Single edits to a nanobody directed at a luciferase-like domain

The target was a luciferase-like domain-containing protein from Nonomuraea, possibly a single domain of it. Its site comprised two helical stretches and a short strand. All structures were generated by modelling, and the effects on binding were predicted from them, not measured.

Target sequence: MLQLAAERACGAHPLGMPVKHTHRARSLLGPQALLAVTQLVVLDSSRARAAELARAYAAAALPNRLALLRDLGFDDATSLSDRPVDALVATGGPEDIARRVELHLDAGADHVSLHVLTATPDEPPLRQWHELAAQLL

Starting nanobody sequence: EVQLVESGGGLVQAGESLRLSCAASGSSSYYFMMGWYRQPPGKQREGVAAIIFGLPPIYAESVKGRFAISKANAKNTVYLQMNSLRPEDTAVYYCKVLRGSEYYWGQGTQVTVSS

The target helices presented residues from Pro94 to Leu105 and from Trp129 to Leu136, followed by the loop residue Leu137, while the strand contributed Val112 to Leu114. Nanobody numbering is sequential along the chain. Each trial was compared with the parent, the best design up to that point.

The first trial made L98M in CDR3, where Leu98 packed against target Pro94 and Ala98. The edit was predicted to impair binding. No reliable complex emerged, so any explanation is tentative, but flexible methionine may fit this surface less well than branched leucine.

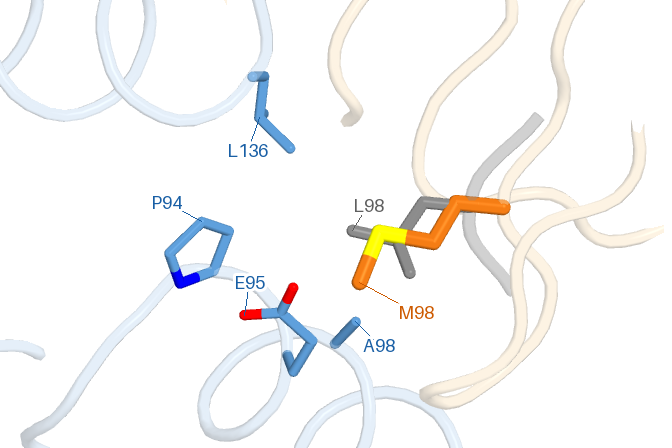
L98M near target Pro94, Glu95, Ala98 and Leu136, with the old side chain in gray, the new one in orange and target residues in blue. The close-ups each come from a single predicted structure, whose polar contacts are dashed; some don't hold up in repeat predictions, and the text doesn't count them.

S101L replaced a CDR3 serine lying against target Glu95 and Arg99. It was predicted to be strongly deleterious, and the binder could not be placed with confidence. A bulky nonpolar group may be poorly tolerated beside these charged side chains.

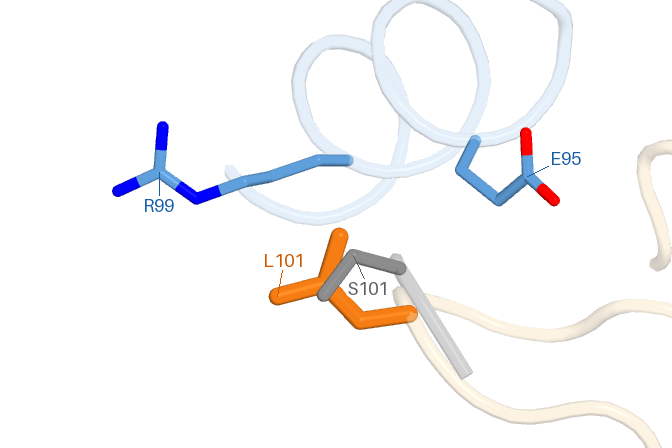
S101L with target Glu95 and Arg99.

G54Q added a side chain in CDR2, where Gly54 had no consistent contact with the target. This edit was predicted to improve binding and was carried forward. Gln54 packed against target Leu114 and hydrogen-bonded to its backbone, suggesting that the amide reached a polar group on the strand that glycine had left unused.

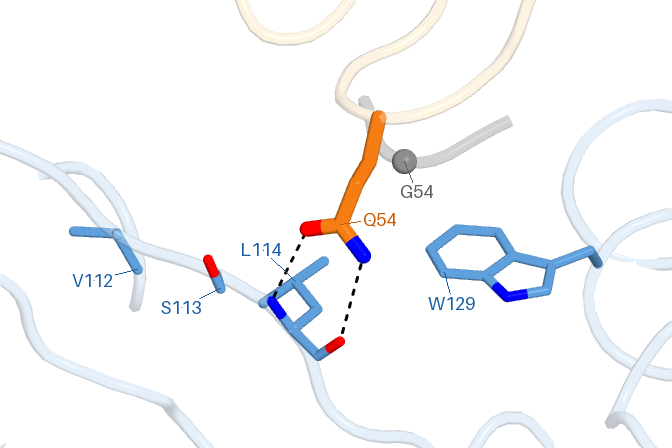
G54Q with target Val112, Ser113, Leu114 and Trp129.

Y103R altered CDR3 Tyr103, which hydrogen-bonded to target Glu95 and packed against both it and Leu136. The prediction was a large impairment of binding, with no dependable model of the complex. Arginine could complement the acid in principle, but probably made a poor substitute for the ring.

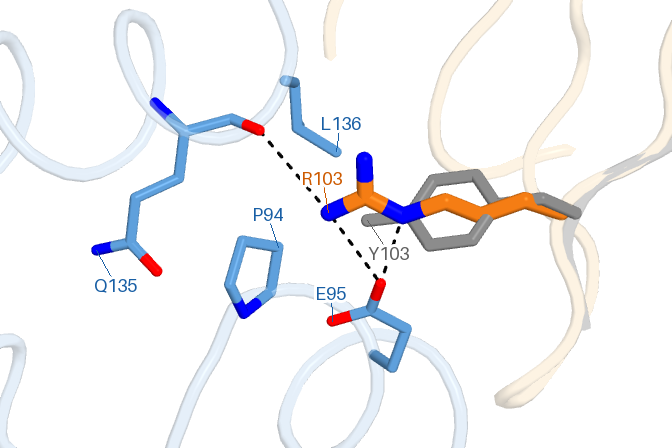
Y103R with target Pro94, Glu95, Gln135 and Leu136.

Y103F removed only the hydroxyl from the same tyrosine and was predicted to be deleterious. Phe103 still packed against target Glu95 and Leu136 but could not form the hydrogen bond. Binder Gln54 also lost its contacts with target Leu114, so the cost could not be assigned to the missing bond at Glu95 alone.

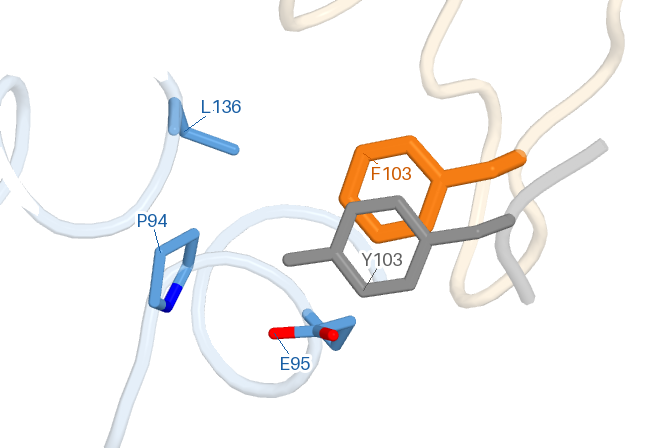
Y103F with target Pro94, Glu95 and Leu136.

In CDR3, R99Y exchanged an arginine that formed a salt bridge with target Glu102. Binding was predicted to be severely impaired. The binder's position was uncertain, although the loss of a positive charge opposite the glutamate offered a plausible cause.

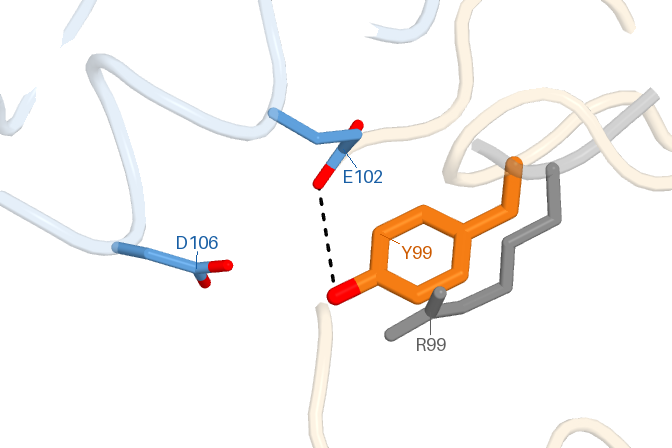
R99Y with target Glu102 and Asp106.

F53R changed a CDR2 phenylalanine resting on target Val112 and Leu114, and was predicted to impair binding. Arg53 hydrogen-bonded to the Val112 backbone but gave up the packing, and binder Tyr30 lost contact with target Val101. Binder Phe32 gained contact with target Pro94, and binder Gly100 formed a backbone hydrogen bond with target Arg99. These gains apparently did not offset removing a ring from a hydrophobic patch.

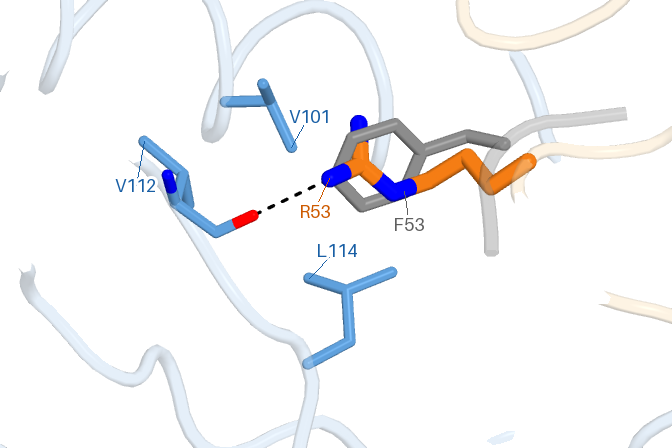
F53R with target Val101, Val112 and Leu114.

Y30F removed the hydroxyl from CDR1 Tyr30, which packed against target Val101 and Leu105. The change was predicted to be beneficial, giving the new parent Y30F/G54Q. Phe30 kept those contacts and added target Glu102, while binder Phe53 gained Val101. The hydroxyl had shown no hydrogen bond to the target, and its removal may have let both rings settle closer to the helix.

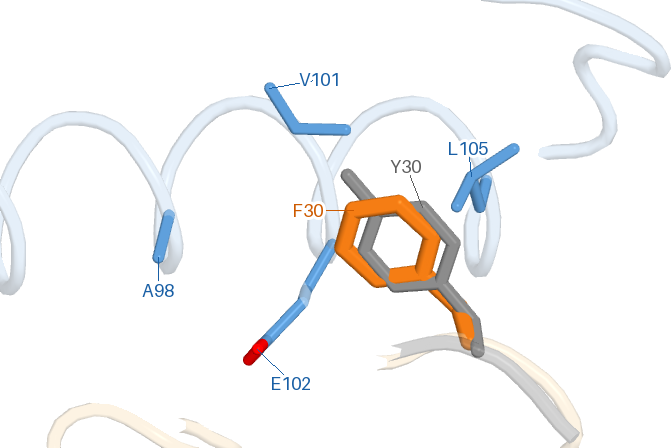
Y30F with target Ala98, Val101, Glu102 and Leu105.

Y103R was tried again on this parent, in which Tyr103 retained its hydrogen bond to target Glu95 and its packing on Glu95 and Leu136. It was predicted to be highly deleterious. This time Arg103 was modelled in a salt bridge with Glu95, but the packing was gone. Charge pairing alone seemed unable to replace the tyrosine.

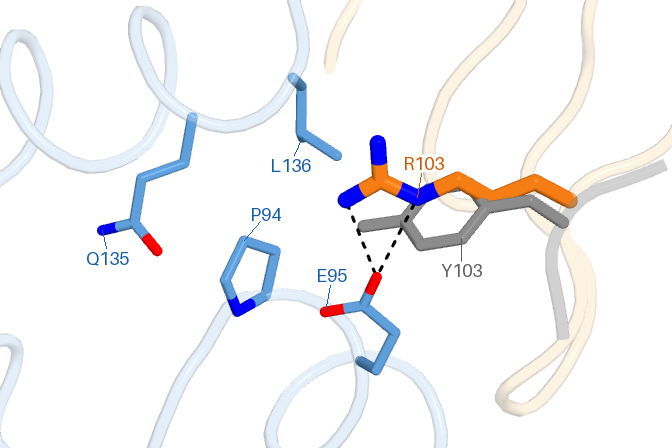
Y103R in the Y30F/G54Q parent, with target Pro94, Glu95, Gln135 and Leu136.

I52L shifted the branch point of CDR2 Ile52, which contacted target Ala133 and Leu136. A large impairment of binding was predicted. Leu52 kept Leu136 but traded Ala133 for Leu132, and binder Phe30, Tyr37 and Phe53 lost their packing on target Glu102, Leu137 and Val101, respectively. Such scattered losses suggested that the shape of this side chain helped seat the whole binder.

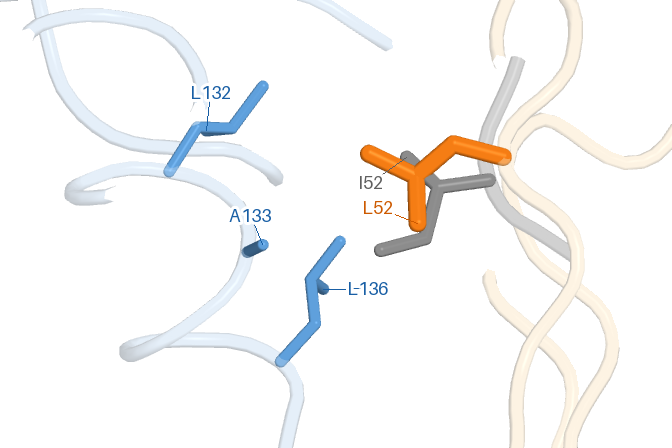
I52L with target Leu132, Ala133 and Leu136.

R99Y was also repeated, now with Arg99 both packing against target Glu102 and forming the salt bridge. The edit was predicted to impair binding greatly and again gave no trustworthy complex. The agreement between parents supported a role for the charge pair.

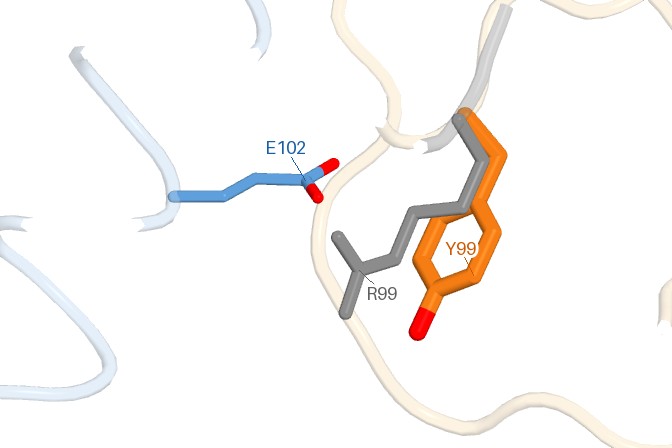
R99Y in the Y30F/G54Q parent, with target Glu102.

I58V shortened a CDR2 isoleucine that touched target Ala133 and Leu137. It was predicted to improve binding, and Y30F/G54Q/I58V became the parent. Val58 kept only the Leu137 contact. Slight crowding may have been relieved, but the contacts did not explain the gain.

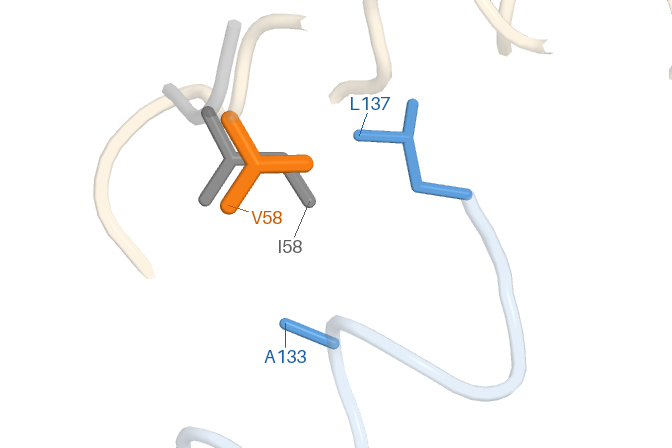
I58V with target Ala133 and Leu137.

L98F put a ring in place of Leu98, which in this parent lay against target Pro94, Glu95 and Ala98. The predicted effect was strongly deleterious. Phe98 lost Pro94, and binder Phe30, Phe32 and Phe53 lost target Glu102, Leu136 and Val101, respectively. Binder Phe53 instead reached target Ser113, Val58 reached Ala133, and binder Arg99 formed a salt bridge with target Asp106. The ring probably displaced the binder, which, together with L98M, pointed to a preference for the shape of leucine.

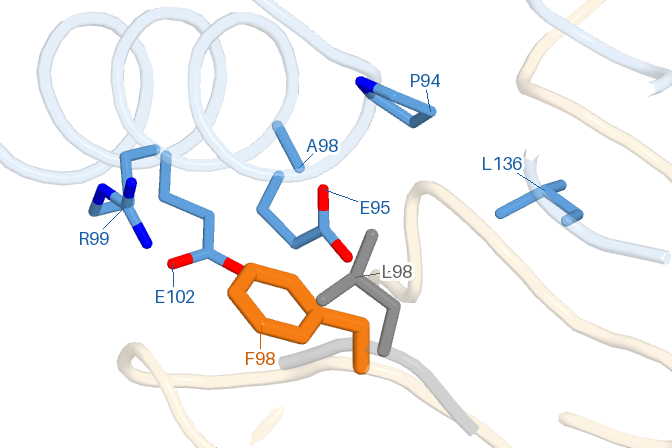
L98F with target Pro94, Glu95, Ala98, Arg99, Glu102 and Leu136.

F32L replaced the CDR1 ring that spanned both target helices, touching Ile97, Ala98, Leu132 and Leu136. It was predicted to impair binding sharply. No bound arrangement was modelled with confidence, but leucine may have been too small to fill this hydrophobic space.

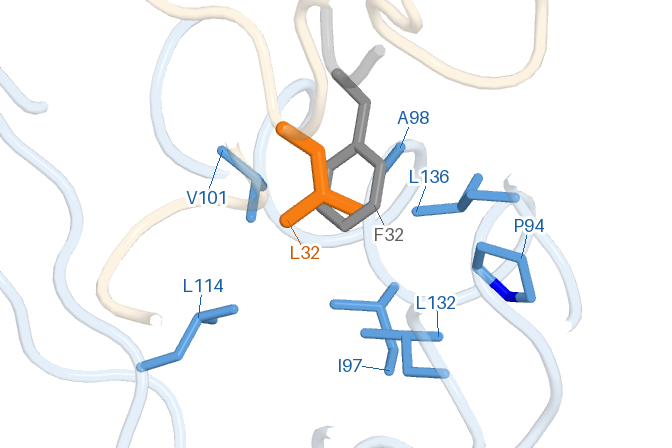
F32L with target Pro94, Ile97, Ala98, Val101, Leu114, Leu132 and Leu136.

A50G removed the methyl group of CDR2 Ala50, which only grazed target Leu137. This was predicted to be very deleterious. Gly50 remained marginal to Leu137, while binder Phe32 gained target Leu114 and Phe53 lost Val112. These small shifts hardly accounted for the effect, though glycine may have loosened the support for CDR2.

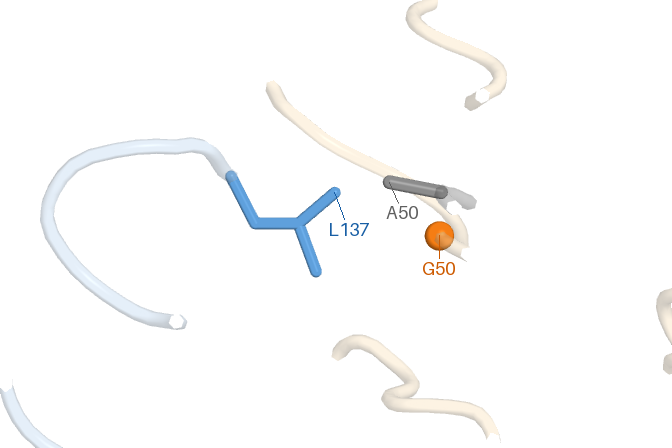
A50G with target Leu137.

Y103F was revisited with Tyr103 still hydrogen-bonded to target Glu95 and packed against Glu95 and Leu136. It was predicted to impair binding substantially. Phe103 preserved the packing, and no other contacts changed, which implicated the lost hydrogen bond more directly than before. Unlike the hydroxyl of Tyr30, this one had a partner on the target.

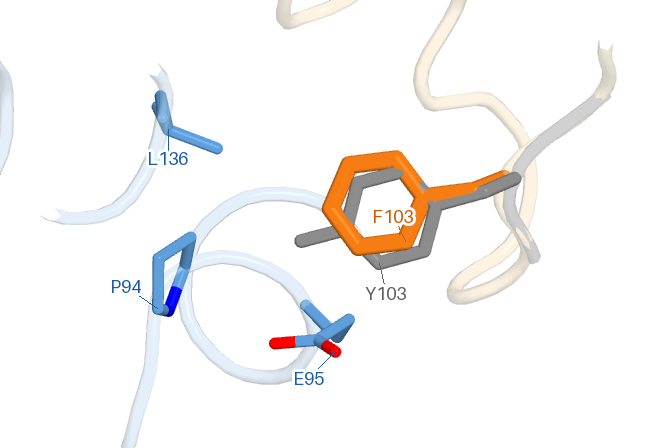
Y103F in the Y30F/G54Q/I58V parent, with target Pro94, Glu95 and Leu136.

The best design overall was Y30F/G54Q/I58V. It had a confidently modelled interface and was predicted to bind far better than the starting nanobody.

Final nanobody sequence: EVQLVESGGGLVQAGESLRLSCAASGSSSFYFMMGWYRQPPGKQREGVAAIIFQLPPVYAESVKGRFAISKANAKNTVYLQMNSLRPEDTAVYYCKVLRGSEYYWGQGTQVTVSS

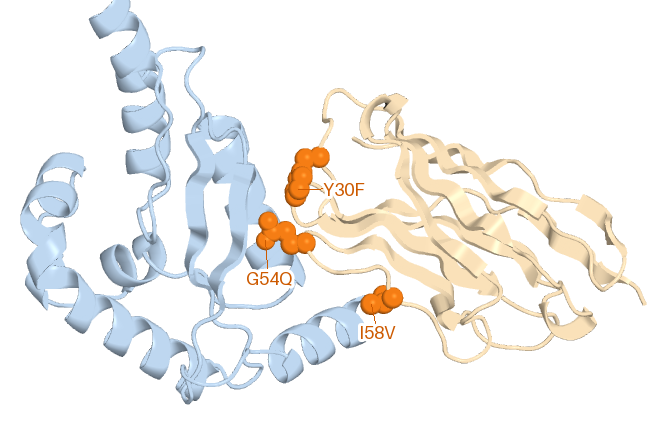
The final complex, with the target in pale blue, the binder in pale orange and the side chains that differ from the start as orange spheres.

For this target, the predictions favored closely fitted hydrophobic side chains with a few well-placed polar groups. On the binder, that meant Phe30 against target Val101 and Leu105, Phe32 between the helices, Phe53 on Val112 and Leu114, Ile52 on Ala133 and Leu136, and Leu98 by Pro94 and Ala98, with Ala50 and the compact Val58 near Leu137. The favored polar residues were Gln54 at the Leu114 backbone, Arg99 opposite Glu102, and Tyr103, whose hydroxyl met Glu95 while its ring reached Leu136. Binder Met33, Tyr37 and Leu55 also made contacts but were never varied. The predictions argued against reshaping the side chains at binder positions 32, 52 and 98, placing arginine at 53 or 103, putting leucine at 101 or glycine at 50, and removing the charge at 99 or the hydroxyl at 103.